# Substitutions in a nanobody against a STAS-like domain-containing protein

The target is a STAS-like domain-containing protein from Bacillota.

Target sequence: MKVVKLIFDKSQTRLAGFPYGETTYREQVKPIYDKISDENEQVKLVFPNQIEKVASSFVQGFFSELINSIGYEKIEERFIIESSNEKLTARIQENIY

Starting nanobody, numbered sequentially rather than by an antibody scheme: QVQLQESGGGLVQAGGSLRLSCAASGSISSIIRTGWYRQAPGKEREFVAGITRRGIPFYADSVKGRFTISRDNDTVYLQMNSLKPEDTAVYYCAAKTLGGLRGFNRKTYWGQGTQVTVSS

Co-folded model of the target and the binder:
């Protein structure tokens, strides 16, 4: 399992915007994900504790390349989402769809 | 709890069409996506097509361009065109929900299945 601790400005408590989601994936996740040769190895995405809200636009941008390349079922198998609390984690997951 | 009822299966000649329906009832507000899977004798169940709660369809490569998934209220439809003998299988409707507040407590509810037989 690879762990990606996402990095945002310490003052940011809310994430929004489709392009911001795309950039976050491309800069912080893609370099790690693209080097994984084992198709069954999971990636844990850790949202730092100061993040309190993540808009659907950000989540859609963040996952857009993955949705197009591996699809929803493989995302569900390969990616684990962790955040400050279970309700936020569930909301992020719902916003993928 | 979610209950799923499939219908629309049957026998059809190769090149023909069938339309499958999946009616959902129960706690349907928790469904994040609904889809169709199929299982031929002696084979593993495989994904066919799905539709997200936002209405975004997605397909297995083997059926792209031939099958169309859609949703109207609580019912999900699979229009199957240009059917081939290799499409012969029991087709299952499946609904995925996020179970509880834990991130990976997804639960899948299955229908009983409907037989599709494509003769050459």

All structures and effects described here come from computation, not from experiment.

## Step 1: Leu98Lys

Leu98Lys, in the nanobody's CDR3 loop, is predicted to be deleterious. Leucine rests against target Gln93 and Glu94, whereas the lysine variant cannot be placed reliably. A positive charge beside a glutamate looks attractive, but leucine's nonpolar surface may matter more here. The starting design remains the parent sequence.

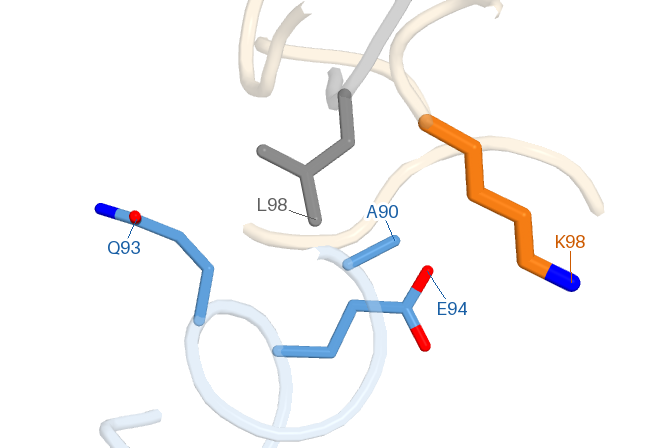
Leu98Lys, with the old side chain in gray, the new one in orange, and target Ala90, Gln93 and Glu94 in blue. Here and below, any dashes link polar atoms that lie close in one sampled model; the discussion ignores those that don't recur across predictions.

## Step 2: Ile32Leu

In CDR1, Ile32Leu is expected to enhance affinity greatly. Isoleucine contacts target Tyr97; leucine keeps that contact and also reaches target Glu94, while nanobody Leu98 gains contact with target Ala90. Moving the side chain's branch point outward probably improves the fit without changing its hydrophobic character. Leu32 joins the parent sequence.

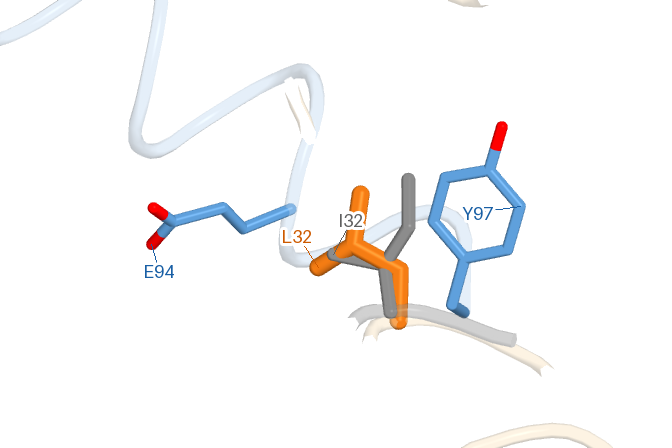
Ile32Leu beside target Glu94 and Tyr97.

## Step 3: Thr52Lys

The CDR2 substitution Thr52Lys is computed to be strongly unfavorable. Threonine sits against target Tyr72 and Tyr97 and hydrogen-bonds to the latter's backbone. With lysine, no dependable binding arrangement emerges, suggesting that a long, charged chain cannot reproduce this close fit. Thr52 stays.

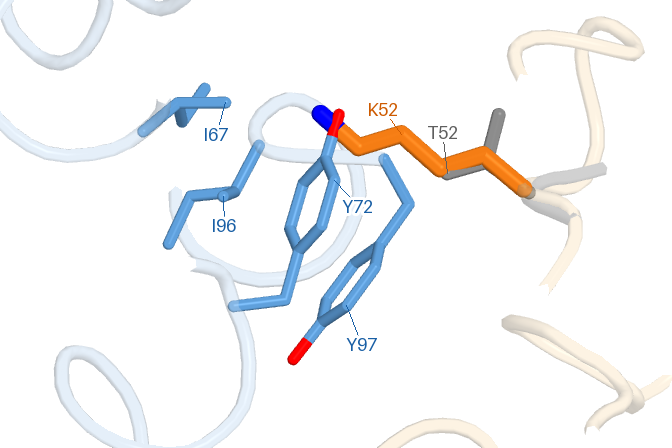
Thr52Lys overlaid on the parent's pose, with target Ile67, Tyr72, Ile96 and Tyr97.

## Step 4: Phe104Val

Phe104Val, in CDR3, is predicted to be beneficial. In the current parent, phenylalanine contacts target Glu76, Gln93 and Ile96. Valine instead lies against Glu86, Thr89 and Ala90 on a target helix, and its backbone hydrogen-bonds to target Gln93. The smaller hydrophobic group may let the loop settle along that helix. Val104 is carried forward with Leu32.

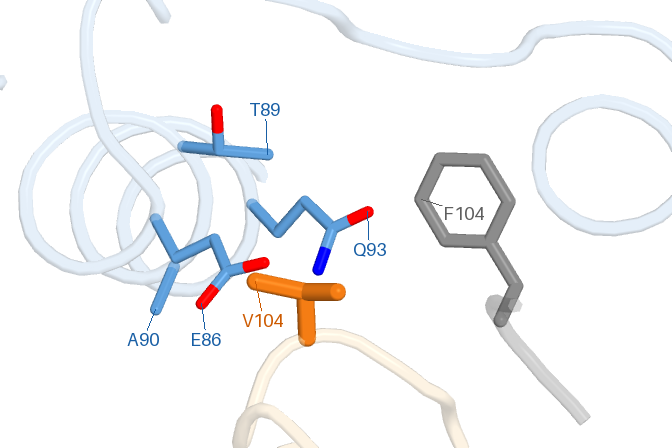
Phe104Val, with the old nanobody overlaid on the new pose, near target Glu86, Thr89, Ala90 and Gln93.

## Step 5: Thr52Ile

A large reduction in affinity is expected from Thr52Ile in CDR2. Threonine's contacts with target Tyr72 and Tyr97 give way to an uncertain complex. Isoleucine is branched like threonine but is bulkier and lacks the hydroxyl, so crowding or loss of the hydrogen bond could be responsible. The parent sequence is unchanged.

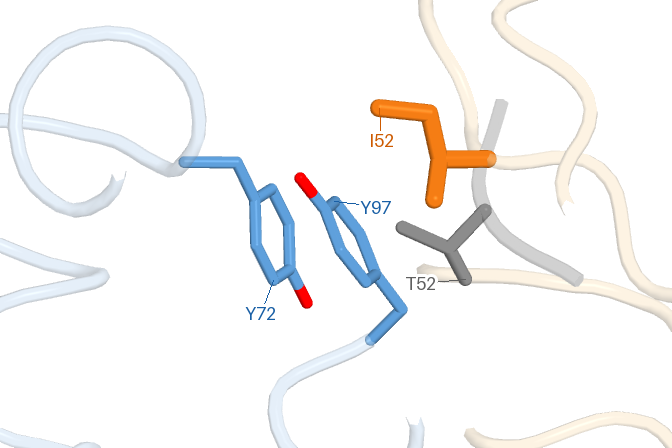
Thr52Ile next to target Tyr72 and Tyr97.

## Step 6: Leu98Ser

Leu98Ser, in CDR3, is computed to be highly unfavorable and is dropped. Leucine covers target Ala90, Gln93 and Glu94; serine only grazes Glu94, and the nanobody shifts. Its Leu101 gains contact with target Glu86, but its Arg102 loses a salt bridge to that residue. Nanobody Arg54 and Lys96 also lose their packing against target Gln60 and Glu76, respectively. Leucine thus appears to steady the wider interface.

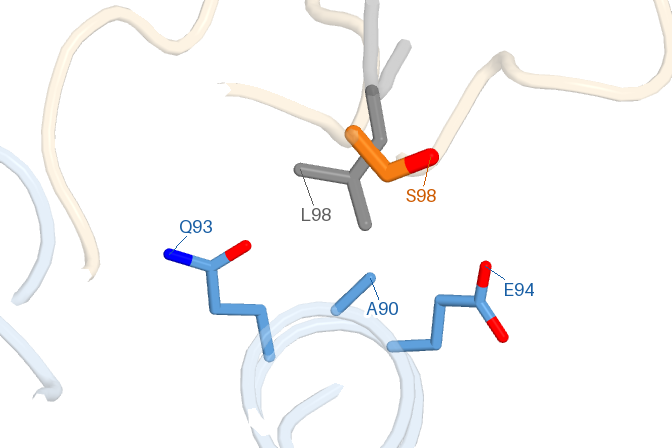
Leu98Ser with target Ala90, Gln93 and Glu94.

## Step 7: Phe58Leu

Phe58Leu, in CDR2, is predicted to be strongly deleterious. Phenylalanine leans on target Tyr72, while the leucine variant has no well-defined placement. Hydrophobicity alone seems insufficient, perhaps because a broad, flat ring meets tyrosine better than a branched chain does. Phe58 is retained.

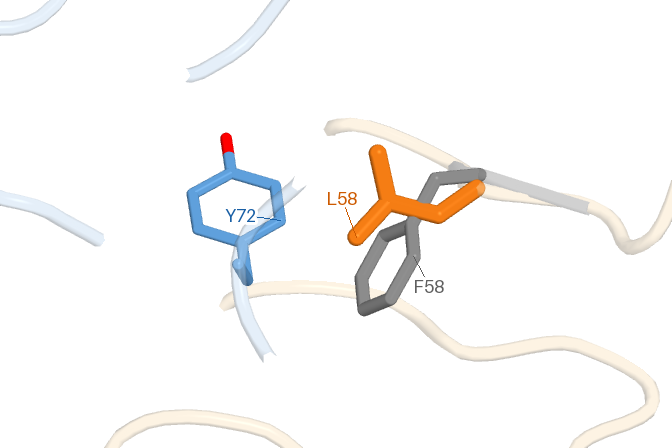
Phe58Leu superimposed on the parent's pose beside target Tyr72.

## Step 8: Val104Arg

In CDR3, Val104Arg is expected to reduce affinity sharply. Valine's packing on the target helix and its backbone hydrogen bond give way to glancing contacts with target Ile81 and Gln93. Nanobody Lys96 also stops packing against target Glu76. Arginine is probably too long or too polar for this site, despite the nearby negative charge of target Glu86. Val104 stays.

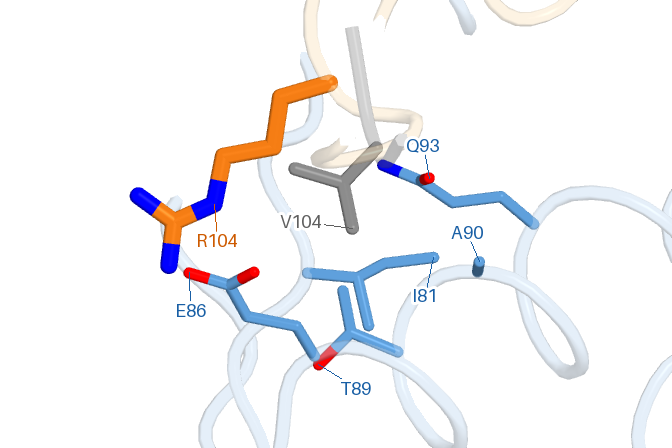
Val104Arg among target Ile81, Glu86, Thr89, Ala90 and Gln93.

## Step 9: Arg102Glu

Reversing a CDR3 charge with Arg102Glu is computed to be very unfavorable. Arginine lies against target Glu86 and forms a salt bridge with it; glutamate scarcely meets it, consistent with repulsion between like charges. Nanobody Arg54 and Lys96 lose packing against target Gln60 and Glu76, and nanobody Val104 loses its backbone hydrogen bond to target Gln93. The substitution is discarded.

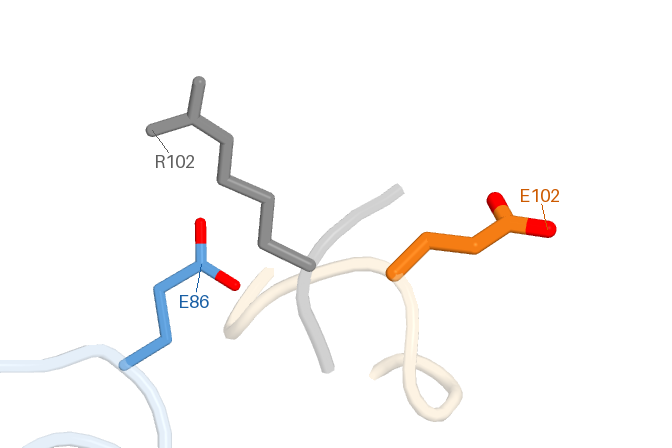
Arg102Glu near target Glu86.

## Step 10: Thr52Glu

Thr52Glu, in CDR2, is predicted to be severely deleterious and is not kept. Threonine's fit against target Tyr72 and Tyr97 has no reliable counterpart in the variant. Positive, hydrophobic and negative replacements all fare poorly, which suggests that threonine's small size, its hydroxyl or both are important.

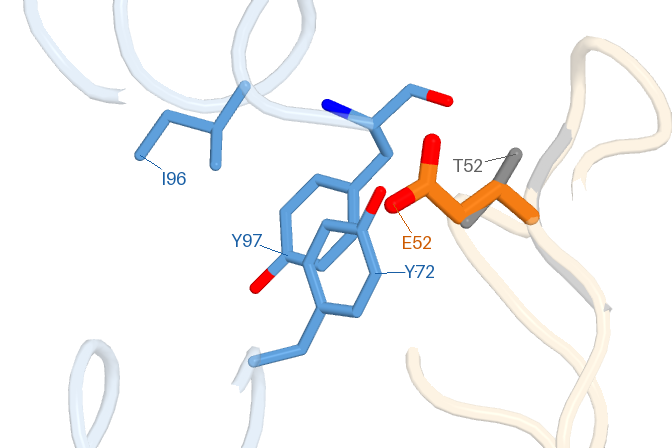
Thr52Glu overlaid on the parent's pose, with target Tyr72, Ile96 and Tyr97.

## Step 11: Val104Ser

Affinity is expected to fall with Val104Ser in CDR3. Where valine meets target Glu86, Thr89 and Ala90, serine makes no lasting contact. Nanobody Arg54 also loses contact with target Gln60, and nanobody Arg102 its salt bridge to target Glu86. Smallness alone seems insufficient: the variants tried here point to a compact, nonpolar side chain. The parent sequence keeps valine.

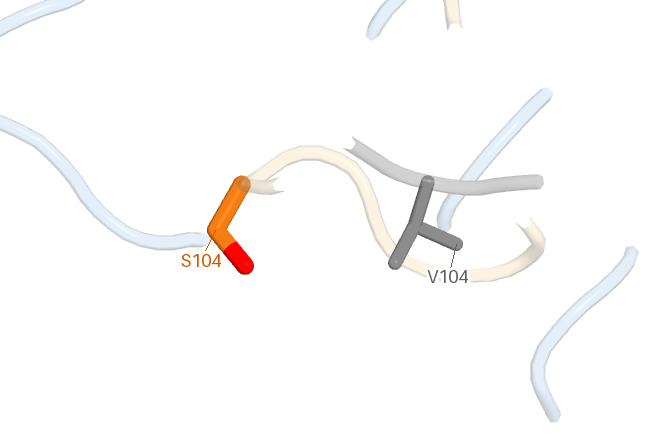
Val104Ser, with the old nanobody overlaid on the new pose and no target residue near enough to draw.

## Step 12: Arg54Ser

Arg54Ser, in CDR2, is computed to be strongly unfavorable. Arginine contacts target Gln60 and Tyr97 and hydrogen-bonds to the backbone of target Asn95. Serine instead hydrogen-bonds to target Glu94 through both backbone and side chain, with the nanobody in a different pose. These new bonds apparently cannot make up for the original arrangement, and Arg54 remains.

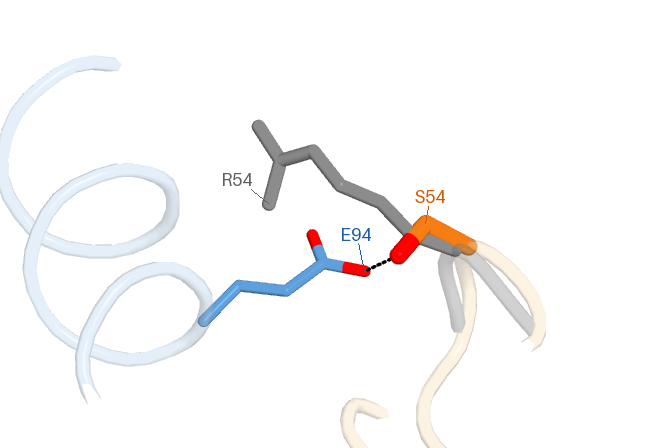
Arg54Ser near target Glu94, with the old nanobody superimposed on the new pose.

## Step 13: Arg54Leu

At the same position, Arg54Leu is predicted to be highly deleterious and is set aside. The variant yields no trustworthy arrangement on the target. Leucine offers nonpolar bulk, but its side chain cannot hydrogen-bond to the backbone of target Asn95. Taken with serine, this suggests a need for both reach and a hydrogen-bond donor.

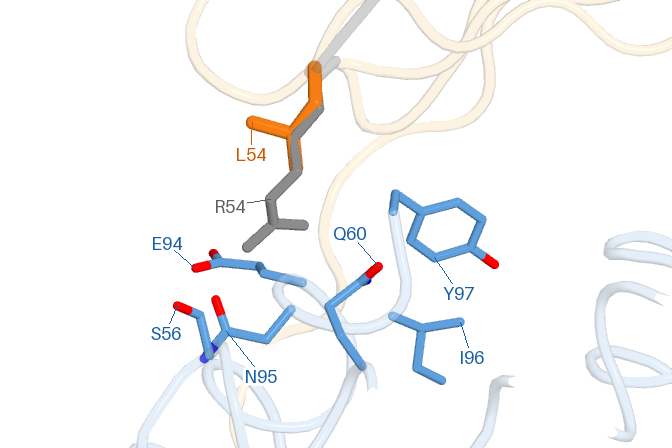
Arg54Leu overlaid on the parent's pose, with target residues including Gln60, Asn95 and Tyr97.

## Step 14: Arg53Gly

Arg53Gly, also in CDR2, is expected to reduce affinity greatly. Arginine forms a salt bridge with target Glu94 and rests against target Tyr97; with glycine, the nanobody's placement becomes uncertain. Removing the side chain forfeits those interactions and may also loosen the loop. Arg53 is kept.

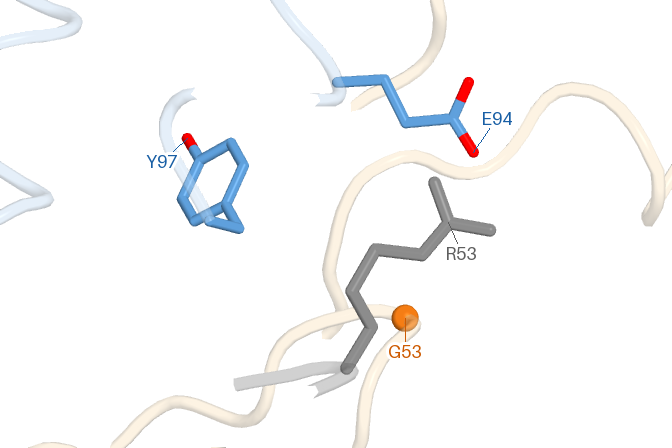
Arg53Gly beside target Glu94 and Tyr97.

## Step 15: Phe58Val

A strongly unfavorable effect is computed for Phe58Val in CDR2. The ring that meets target Tyr72 is gone, and no convincing complex emerges. Since leucine also fares poorly, this site probably depends on phenylalanine's size or aromatic surface. The parent sequence stands.

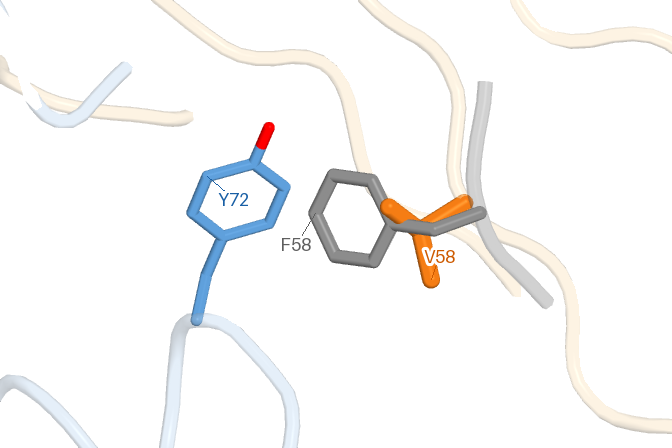
Phe58Val next to target Tyr72.

## Step 16: Gly103Asn

Gly103Asn, in CDR3, is predicted to be deleterious and is not adopted. Glycine only brushes target Ala90, and asparagine only brushes target Gln93, so the contacts do not explain the result. Glycine may permit a backbone shape that positions its loop neighbors, Arg102 and Val104.

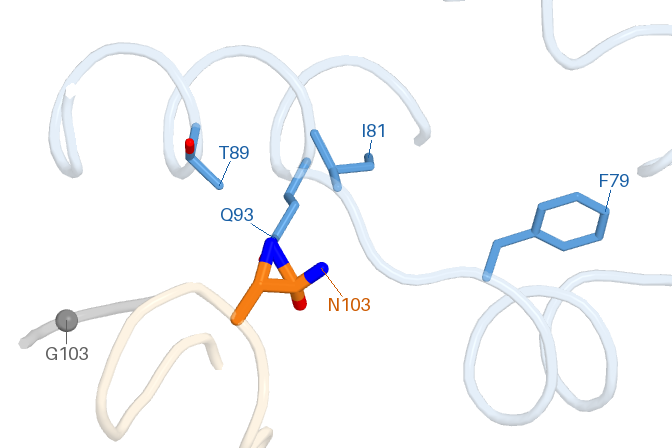
Gly103Asn, with the old nanobody overlaid on the new pose, near target Phe79, Ile81, Thr89 and Gln93.

## Step 17: Leu98Asn

The CDR3 substitution Leu98Asn is expected to reduce affinity by a wide margin. Asparagine still contacts target Glu94 and hydrogen-bonds to the backbone of target Ala90, but lacks leucine's packing against Ala90 and Gln93. Nanobody Arg54, Lys96 and Arg102 lose packing against target Gln60, Glu76 and Glu86, respectively. As with lysine and serine, a polar group seems a poor replacement for leucine, which stays.

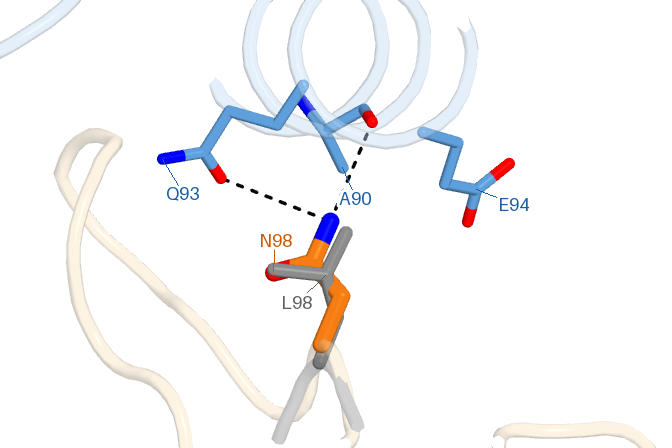
Leu98Asn with target Ala90, Gln93 and Glu94.

## What the predictions favor

The best design carries Ile32Leu and Phe104Val. It is computed to be far more favorable than the starting nanobody, with moderate confidence in its modelled interface.

Final sequence: QVQLQESGGGLVQAGGSLRLSCAASGSISSILRTGWYRQAPGKEREFVAGITRRGIPFYADSVKGRFTISRDNDTVYLQMNSLKPEDTAVYYCAAKTLGGLRGVNRKTYWGQGTQVTVSS

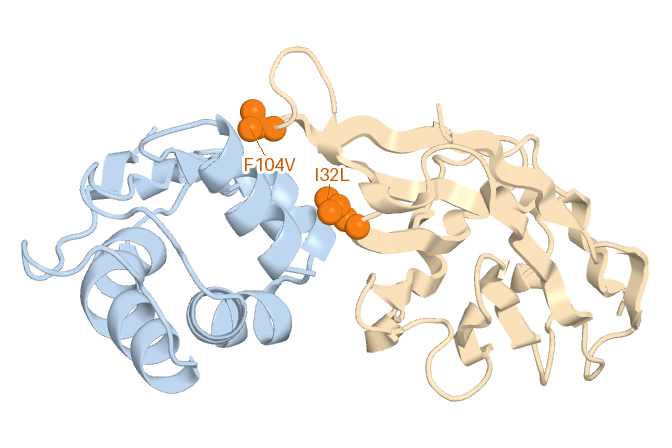
The final complex, with the target in pale blue, the nanobody in pale orange, and its Leu32 and Val104 side chains as orange spheres.

Around target Tyr72 and Tyr97, the predictions favor a close fit from the nanobody's CDR1 and CDR2: leucine at 32, a small, hydroxyl-bearing threonine at 52 and an aromatic ring at 58. Arginines at 53 and 54 supply the reach to engage target Glu94 and the backbone of target Asn95.

Along the target helix from Glu86 to Glu94, they favor a CDR3 with hydrophobic leucine at 98, positively charged arginine at 102, glycine at 103 and compact, nonpolar valine at 104. Nanobody Arg33 and Lys96 also form salt bridges with target Glu76, and nanobody Tyr37 and Arg106 hydrogen-bond to target Glu73 and Tyr97, respectively, though no substitution tests their importance.

In the nanobody, the predictions argue against larger residues at 52, shorter ones at 53 and 54, smaller aliphatic ones at 58, polar ones at 98 or 104, and a negative charge at 102. Although this face of the target is rich in glutamates, added positive charge is not predicted to help where it replaces existing packing.